# Substitutions in a nanobody designed against a DUF7662 domain

Target, a bacterial DUF7662 domain-containing protein: MTSGGRLQERRSLKYIRLAAYLAKQPSDVTRLSMSFPEFEAILGETLPENARFPSWWRNDPRKMHSRAWLTAGWETEGMVGEGERVDFVRRSDGDI

Starting nanobody (VHH): EVQLVESGGGLVQAGGSLRLSCVASGITLSGKDLAWYRQPPGNERDWVATIFGDALIYADSVKGRFTVSRDNAKNTLYLQMNSLEPEDTATYYCWDAWTRIWGQGTLVTVSS

Structure prediction before any mutation:
Amino acid sequence: MTSGGRLQERRSLKYIRLAAYLAKQPSDVTRLSMSFPEFEAILGETLPENARFPSWWRNDPRKMHSRAWLTAGWETEGMVGEGERVDFVRRSDGDI
Amino acid sequence: EVQLVESGGGLVQAGGSLRLSCVASGITLSGKDLAWYRQPPGNERDWVATIFGDALIYADSVKGRFTVSRDNAKNTLYLQMNSLEPEDTATYYCWDAWTRIWGQGTLVTVSS
């Protein structure tokens, strides 16, 4: 079923998968580092071209992909390893 | 100004039920990406559930017992908690991804 015509009702399946994956990490896991292939395996498809740029990985609540990790309790620390890995830290472990 | 206000907490016996509310002002909750968290006494805040659009994702410890729902007319997010256990004792918070703000929390105490 497609939900046409409303900006915030439809979420891409890939970002639902990302949110679910991150949210279900064991509670004692507070940091993750993922390569782009690992990320794509979670999404079930290739990353968009813009993911090659550091700005795509900002913790920007205006962006759907960012809200996926933010609602799952994680924040990115940005790209590492010459731009093909991303580090995440868990906010829920001590942030208020 | 954006505010989230949790309510509905209290003292309940194990096996009982409570419904928590999170009322928003300054933003419309419809279509937003939200979460419920809880902070047990003396412990860190734990994730409970994520609301990502229409998708609902629950922590394994609460799945099947807790249900999230939203009433757009009242601009309110609900957490229905059934089959409560003493380990569910915590201050419960709602959280909005857009503004990245927390509510003030509502205390749930489950006695054995």
């Amino acid at each position: 079923m497609t939900s046409g015509g409303r900006l915030q009702e439809r979420r891409s399946l890939k970002y639902i998968r990302l949110a679910a994956y991150l949210a279900k990490q064991p509670s004692d896991v507070t940091r993750l580092s993922m390569s782009f292939p690992e990320f794509e395996a979670i999404l079930g498809e290739t990353l968009p071209e813009n993911a090659r740029f550091p700005s795509w990985w900002r913790n920007d609540p205006r962006k759907m992909h960012s809200r996926a990790w933010l609602t799952a309790g994680w924040e990115t620390e940005g790209m590492v390893g010459e731009g093909e890995r991303v580090d995440f830290v868990r906010r829920s472990d001590g942030d208020i | 100004e954006v505010q989230l206000v949790e309510s509905g907490g209290g003292l309940v016996q194990a096996g009982g039920s409570l419904r928590l509310s999170c009322v928003a002002s300054g933003i419309t909750l419809s279509g937003k990406d939200l979460a419920w968290y809880r902070q047990p006494p003396g412990n860190e805040r734990d994730w409970v559930a994520t609301i990502f659009g229409d998708a609902l994702i629950y922590a394994d410890s609460v799945k099947g017992r807790f249900t999230v729902s939203r009433d757009n007319a009242k601009n309110t997010l609900y957490l229905q908690m059934n089959s409560l256990e003493p380990e569910d004792t915590a201050t419960y918070y709602c959280w909005d991804a857009w503004t990245r703000i927390w509510g003030q929390g509502t205390l749930v105490t489950v006695s054995s």

The starting site is mostly helical. CDR2 covers target Tyr15, Ile16, Ala19, Ala20 and Ala68. Binder Asp33 in CDR1 pairs with target Arg11 and Arg67, while CDR3 reaches target Pro61, Arg62, Leu70, Thr71 and Glu75. Numbering is sequential along each chain, and residues not labelled as the target's belong to the binder.

All structures and binding outcomes are computational predictions, with no laboratory measurement behind them.

## Round 1

For the p.Thr50Val/p.Trp98Phe variant, predicted binding improves greatly. In CDR2, Val50 still rests on target Thr71 but gives up threonine's hydrogen bond to its backbone. In CDR3, Phe98 keeps tryptophan's contacts with target Pro61 and Arg62. Framework Tyr37 moves its hydrogen bond from the backbone of target Gly73 to target Arg91, and Trp47 gains one to the backbone of target Ala23. A nonpolar side chain may suit position 50 better, although neither substitution is isolated. Both are carried forward.

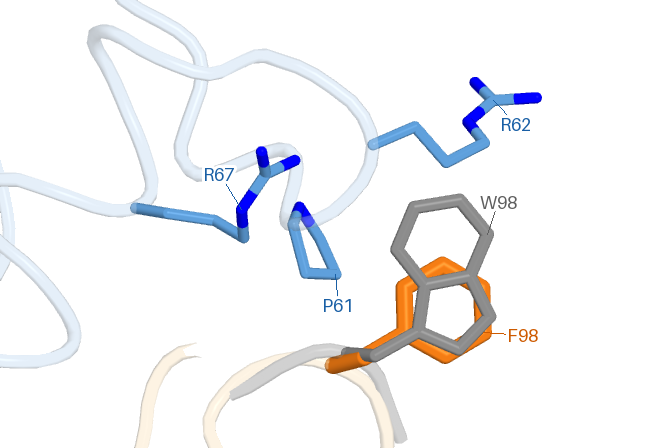
Binder p.Trp98Phe beside target Pro61, Arg62 and Arg67, with the old side chain gray, the new one orange and target residues blue. Throughout, dashed lines are the polar contacts of just the one model drawn; the discussion ignores those that don't recur across predictions.

## Round 2

The p.Phe52Tyr/p.Phe98Trp pair is computed to be a gain. Tyr52 in CDR2 retains the ring's packing against target Arg11, Tyr15, Ile16, Ala19, Arg67 and Ala68, and its hydroxyl adds a hydrogen bond to the backbone of target Met64. The restored Trp98 touches target Arg62 and Arg67 rather than Pro61 and Arg62. The added bond and the broader ring against arginines are both plausible contributors. Both substitutions are kept.

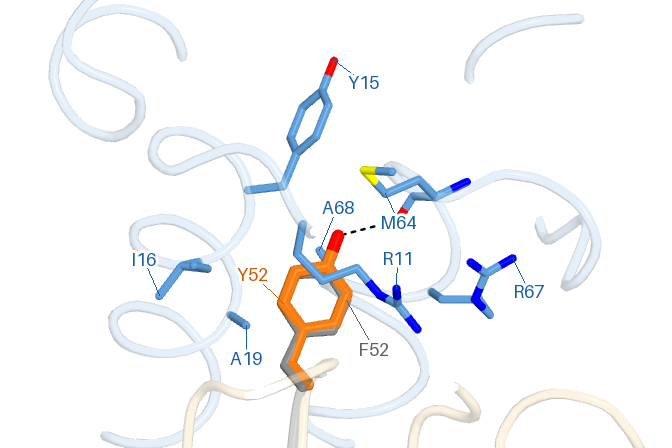
Binder p.Phe52Tyr among target Arg11, Tyr15, Ile16, Ala19, Met64, Arg67 and Ala68.

## Round 3

Against the target, p.Ser30Asp/p.Arg100Lys is predicted to be unfavorable. Position 30 in CDR1 makes no stable contact with either side chain. Arg100 in CDR3 forms a salt bridge with target Glu75, hydrogen-bonds to the backbone of target Asn59 and lies against target Leu70, whereas Lys100 only grazes target Asn59 and Glu75. Charge alone seems insufficient, perhaps because lysine lacks arginine's reach and branched head. The pair is dropped.

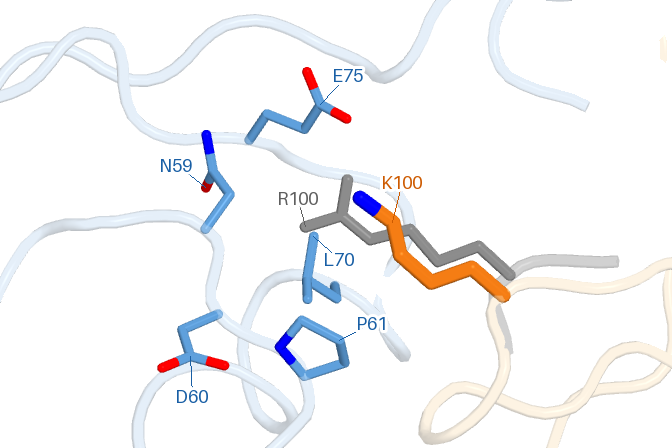
Binder p.Arg100Lys near target Asn59, Pro61, Leu70 and Glu75.

## Round 4

In modelled binding, p.Ile57Leu/p.Arg100Leu is a large step backward from the best design so far. No reliable complex emerges. Leu100 cannot reproduce arginine's salt bridge or hydrogen bond, and Leu57 reshapes a CDR2 side chain that sits on target Ala19 and Ala20. Either could be responsible, and neither is kept.

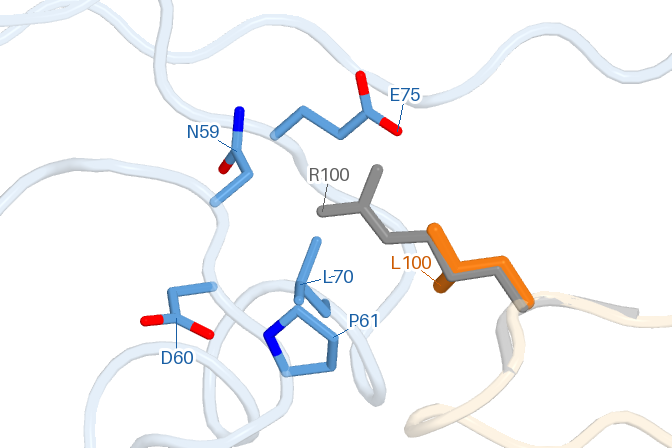
Binder p.Arg100Leu, overlaid on the earlier design's pose, near target Asn59, Leu70 and Glu75.

## Round 5

With p.Ser30Asp/p.Gly31Phe, binding is expected to improve. Neither new CDR1 residue holds a stable contact, and Gly31's backbone hydrogen bond to target Arg11 disappears. Val50 gains target Ala72, while Asp33 and Trp95 lose their packing on target Thr71, and Arg100 loses target Leu70. These contacts do not explain the gain, which might reflect an altered loop shape. This variant becomes the best design so far.

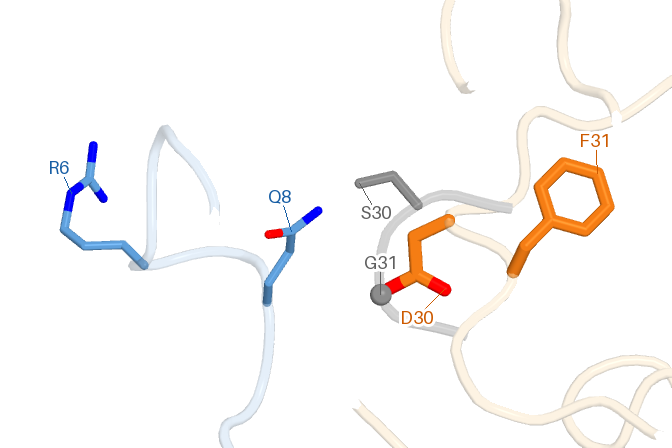
Binder p.Ser30Asp/p.Gly31Phe with target Arg6 and Gln8.

## Round 6

The computed verdict on p.Ile51Gly/p.Ala97Ser is a large loss. Ile51 in CDR2 only brushes target Thr71, as Ala97 in CDR3 does target Pro61 and Thr71, yet the variant cannot be placed with confidence. Glycine may remove internal support for CDR2, or serine's hydroxyl may be poorly accommodated. Both are discarded.

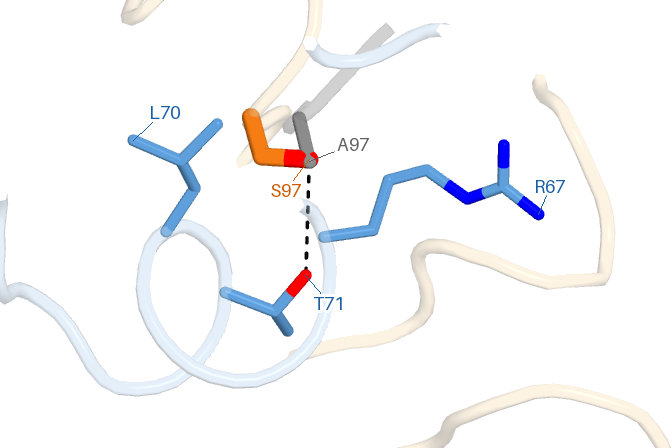
Binder p.Ala97Ser near target Arg67, Leu70 and Thr71.

## Round 7

The p.Tyr52His/p.Gly53Ser combination is predicted to be strongly unfavorable. The binding mode becomes uncertain. Histidine's smaller, more polar ring probably fills Tyr52's site less well and may not reach the backbone of target Met64. Serine could also restrict the CDR2 turn at Gly53, which lies at the margin of target Arg11. The pair is set aside.

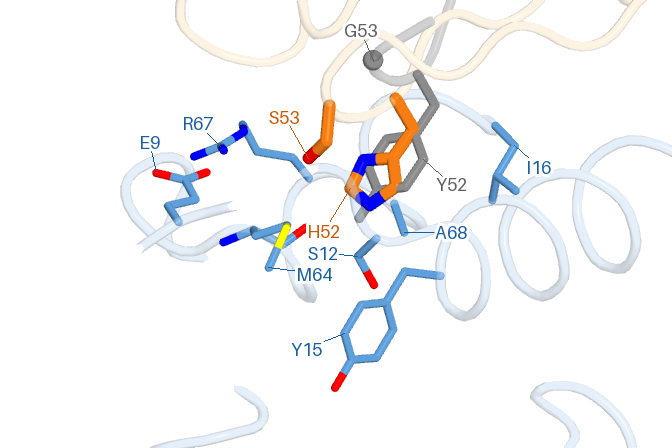
Binder p.Tyr52His/p.Gly53Ser near target Tyr15, Ile16, Met64, Arg67 and Ala68.

## Round 8

Relative to the best design so far, p.Ile51Gly/p.Asp54Ile is a major setback in predicted binding. No dependable pose is found, although Asp54 in CDR2 has no stable target contact to lose. Gly51 recurs from round 6, consistent with a structural role for Ile51, but a hydrophobic residue in the turn could also be disruptive. Neither is retained.

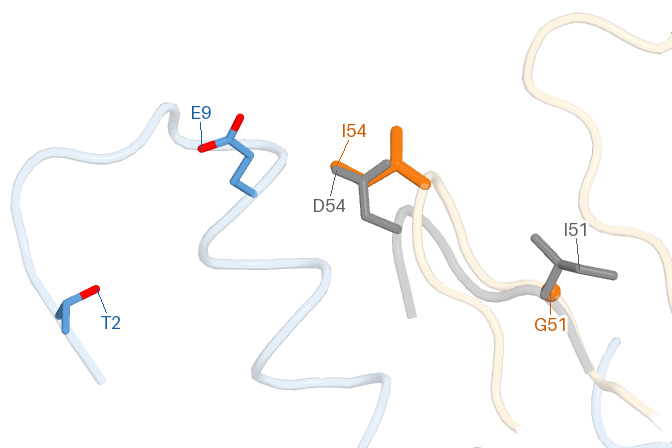
Binder p.Ile51Gly/p.Asp54Ile with target Thr2 and Glu9.

## Round 9

For p.Tyr52Phe/p.Ala55Asp, modelled binding deteriorates sharply. The variant has no well-defined pose. Phe52 lacks the hydroxyl that bonds to target Met64, and Asp55 puts a charge where alanine in CDR2 meets hydrophobic target Ile16. Because earlier designs accommodate Phe52, the aspartate is the likelier cause. Tyr52 and Ala55 stay.

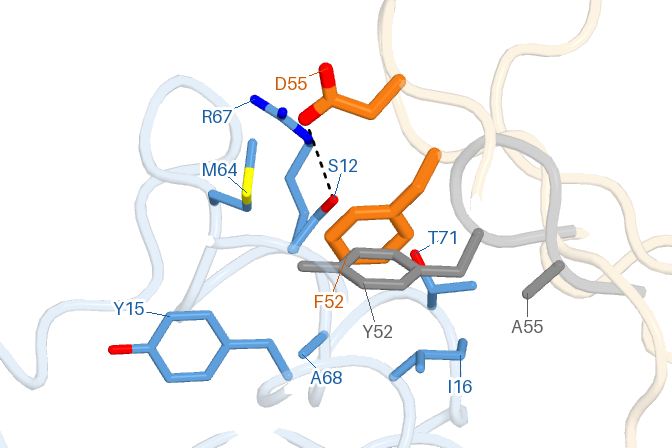
Binder p.Tyr52Phe/p.Ala55Asp near target Tyr15, Ile16, Met64 and Ala68.

## Round 10

The p.Asp30Glu/p.Ile57Leu variant registers a large predicted loss. Its placement on the target is unresolved. Glu30 preserves the charge at a position without stable contacts, so suspicion falls on Leu57, also present in round 4. Isoleucine's branching near the backbone may fit the small target residues Ala19 and Ala20 better. The variant is dropped.

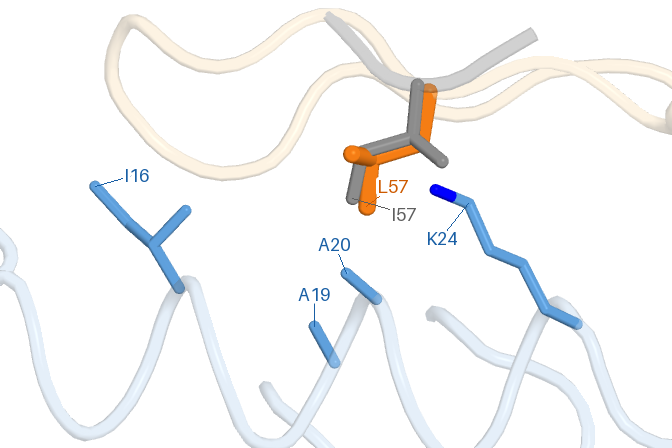
Binder p.Ile57Leu near target Ile16, Ala19, Ala20 and Lys24.

## Round 11

The computed effect of p.Asp30Tyr/p.Arg100Pro is highly unfavorable. Tyr30, like aspartate, makes no lasting contact. Pro100 forfeits the salt bridge to target Glu75 and only skims target Arg91. Val50 also loses target Ala72, and Trp98 loses target Arg67, suggesting that proline may disturb CDR3 as well as removing its charge. Neither substitution advances.

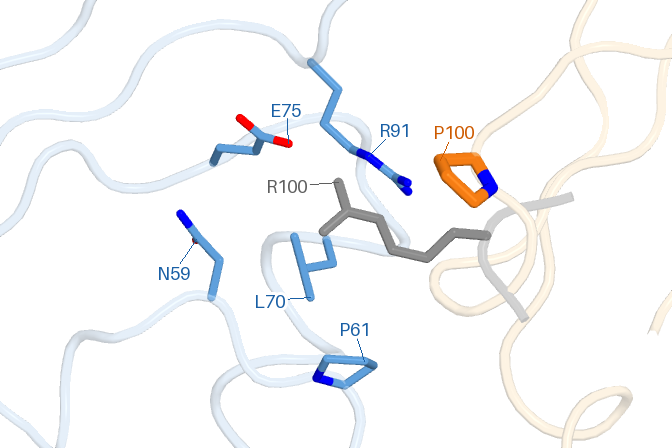
Binder p.Arg100Pro near target Asn59, Leu70, Glu75 and Arg91.

## Round 12

In predicted binding, p.Ala55Gly/p.Ala97Asn falls far behind the best design so far. No convincing complex forms in the model. Gly55 removes the methyl group that meets target Ile16, while Asn97 introduces a larger, polar group close to target Thr71. Lost packing and crowding are both possible causes. Both alanines remain.

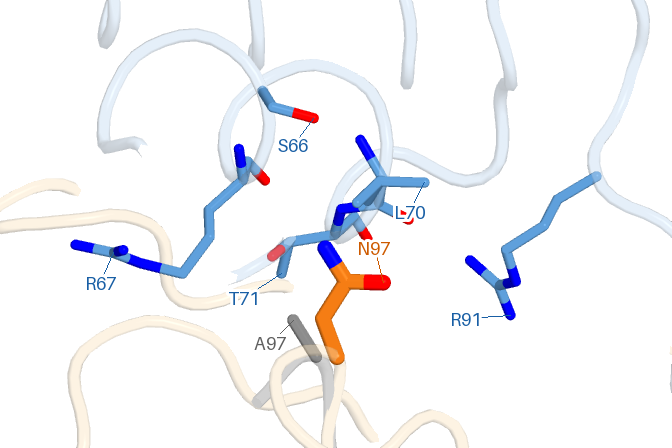
Binder p.Ala97Asn, overlaid on the earlier design's pose, near target Arg67, Leu70 and Thr71.

## Round 13

With p.Asp33Ser/p.Tyr52Ile, binding is expected to weaken greatly. The pose is unreliable. Ser33 lacks the charge that pairs with target Arg11 and Arg67, and Ile52 offers neither tyrosine's flat ring nor its hydroxyl. Two central contacts change together, so their costs cannot be separated. The pair is discarded.

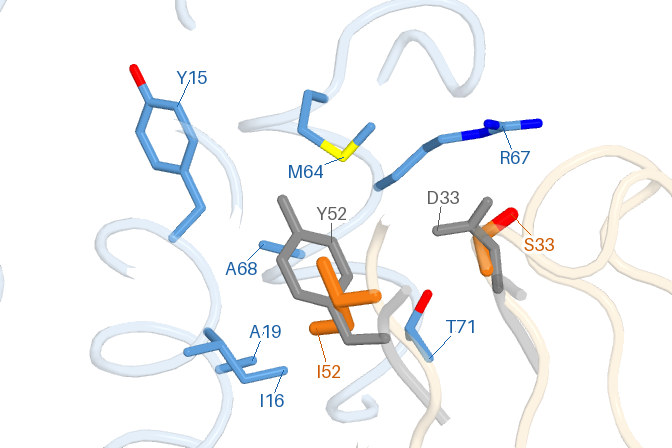
Binder p.Asp33Ser/p.Tyr52Ile near target Tyr15, Ile16, Met64, Arg67 and Thr71.

## Round 14

Modelling of p.Lys32His/p.Tyr52Val indicates a large loss. The variant finds no secure placement. Lys32 in CDR1 has only glancing contact with target Gln8 and Arg11, whereas Tyr52 spans both the Tyr15 and Ala68 helices of the target. Valine is probably too short for that role, although His32 may contribute to the loss. Neither is kept.

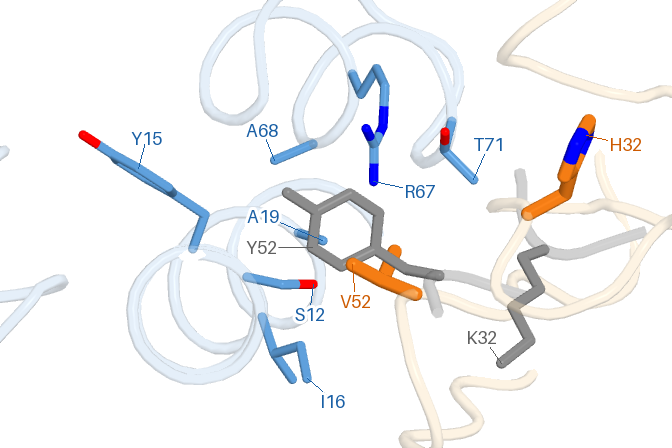
Binder p.Lys32His/p.Tyr52Val near target Tyr15, Ile16, Ala19, Arg67 and Ala68.

## Round 15

The p.Asp30Ser/p.Ile51Leu pair is predicted to be very unfavorable. Position 30 remains without stable contacts, and Leu51 brushes target Thr71 much as isoleucine does. Asp33 regains packing on target Thr71, while Val50 loses target Ala72. These small shifts do not account for so large a decline. Asp30 and Ile51 are retained.

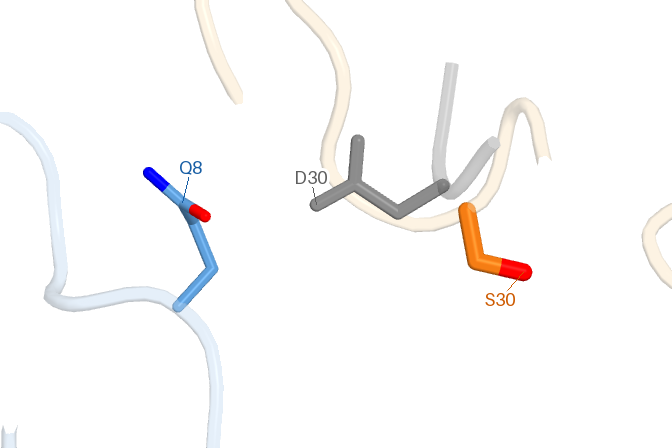
Binder p.Asp30Ser with target Gln8.

## Round 16

For computed binding, p.Asp33Asn/p.Arg100Glu is a long step down from the best design so far. No trustworthy pose results. Asn33 keeps aspartate's size but cannot form salt bridges with target Arg11 and Arg67, and Glu100 would face a like charge in target Glu75. Disrupted charge pairing at either site could explain the result. Both are dropped.

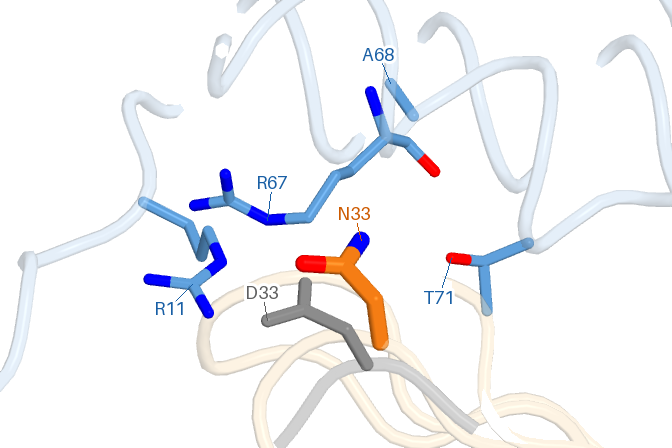
Binder p.Asp33Asn, overlaid on the earlier design's pose, near target Arg11, Arg67, Ala68 and Thr71.

## Round 17

For p.Tyr52Arg/p.Ala55Val, predicted binding worsens drastically. The arrangement of the complex is uncertain. Arg52 would bring a positive charge into a largely nonpolar site flanked by target Arg11 and Arg67, and the bulkier Val55 may crowd target Ile16. The pair is not carried forward.

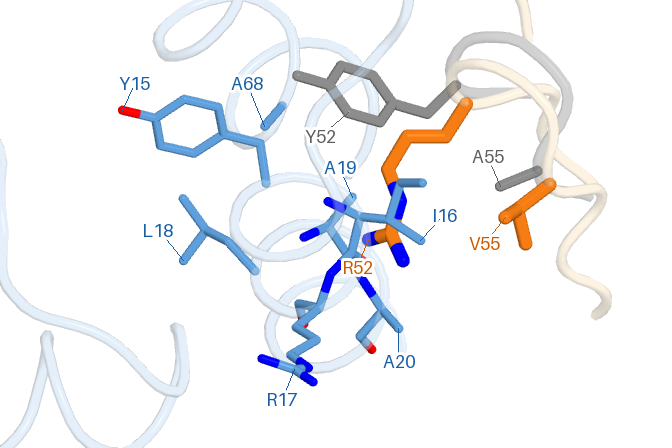
Binder p.Tyr52Arg/p.Ala55Val, overlaid on the earlier design's pose, near target Tyr15, Ile16, Ala19 and Ala68.

## Round 18

The modelled result for p.Tyr52Ser/p.Ala55Gly is a large loss. Ser52 hydrogen-bonds to the backbone of target Tyr15 but packs only against target Ile16, which Gly55 now scarcely reaches. Asp33 loses its salt bridge to target Arg11, Val50 loses target Ala72, and Ile57 loses target Ala19. Tyr37 gains hydrogen bonds to the backbones of target Thr71 and Gly73, and Asp54 gains one to target Ser12, but these apparently cannot compensate. The variant is discarded.

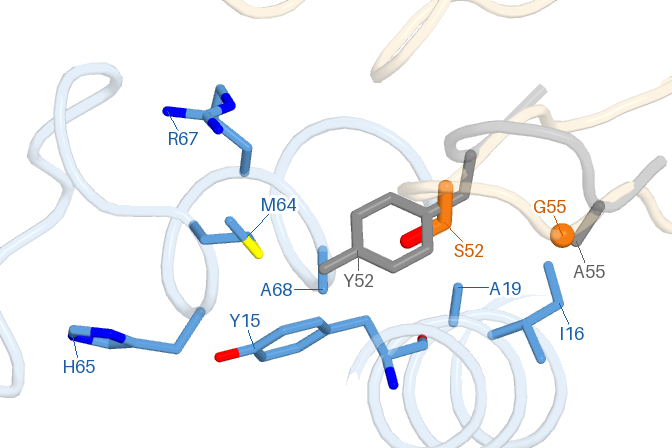
Binder p.Tyr52Ser/p.Ala55Gly near target Tyr15, Ile16, Ala19, Met64, Arg67 and Ala68.

## The resulting design

The best design overall comes from round 5 and carries p.Ser30Asp/p.Gly31Phe/p.Thr50Val/p.Phe52Tyr. It has a confidently modelled interface and is predicted to bind far better than the starting nanobody.

Final sequence: EVQLVESGGGLVQAGGSLRLSCVASGITLDFKDLAWYRQPPGNERDWVAVIYGDALIYADSVKGRFTVSRDNAKNTLYLQMNSLEPEDTATYYCWDAWTRIWGQGTLVTVSS

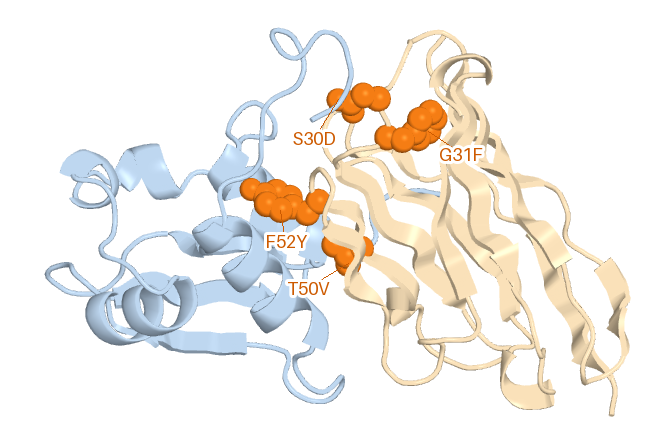
The final complex, with the target pale blue, the binder pale orange and side chains that differ from the start shown as orange spheres.

## What the target favors

Substitutions are tested only in pairs, so preferences at single positions are inferred. The predictions favor an aromatic ring at binder position 52, preferably tyrosine, lying among target Tyr15, Ile16, Ala19 and Ala68 and bonding to the backbone of target Met64. Around it they favor closely fitting nonpolar residues: Val50 on target Thr71 and Ala72, Ala55 on target Ile16, and Ile57 on target Ala19 and Ala20.

The favored charges are Asp33 against target Arg11 and Arg67, and Arg100 against target Glu75. Trp98 covers target Arg62 and Arg67, although phenylalanine also appears in an improved design. Tyr37, Arg45, Trp47, Tyr93, Trp95 and Trp102 extend the interface but are never varied. Asp30 and Phe31 are favored together without stable contacts of their own.

The predictions argue against small, aliphatic or basic residues at position 52, a change of size or charge at 55, leucine at 57, neutralizing Asp33, and replacing Arg100, even with lysine. They also counsel caution at Ile51 and Ala97, which make little contact yet are changed only in variants predicted to bind far worse.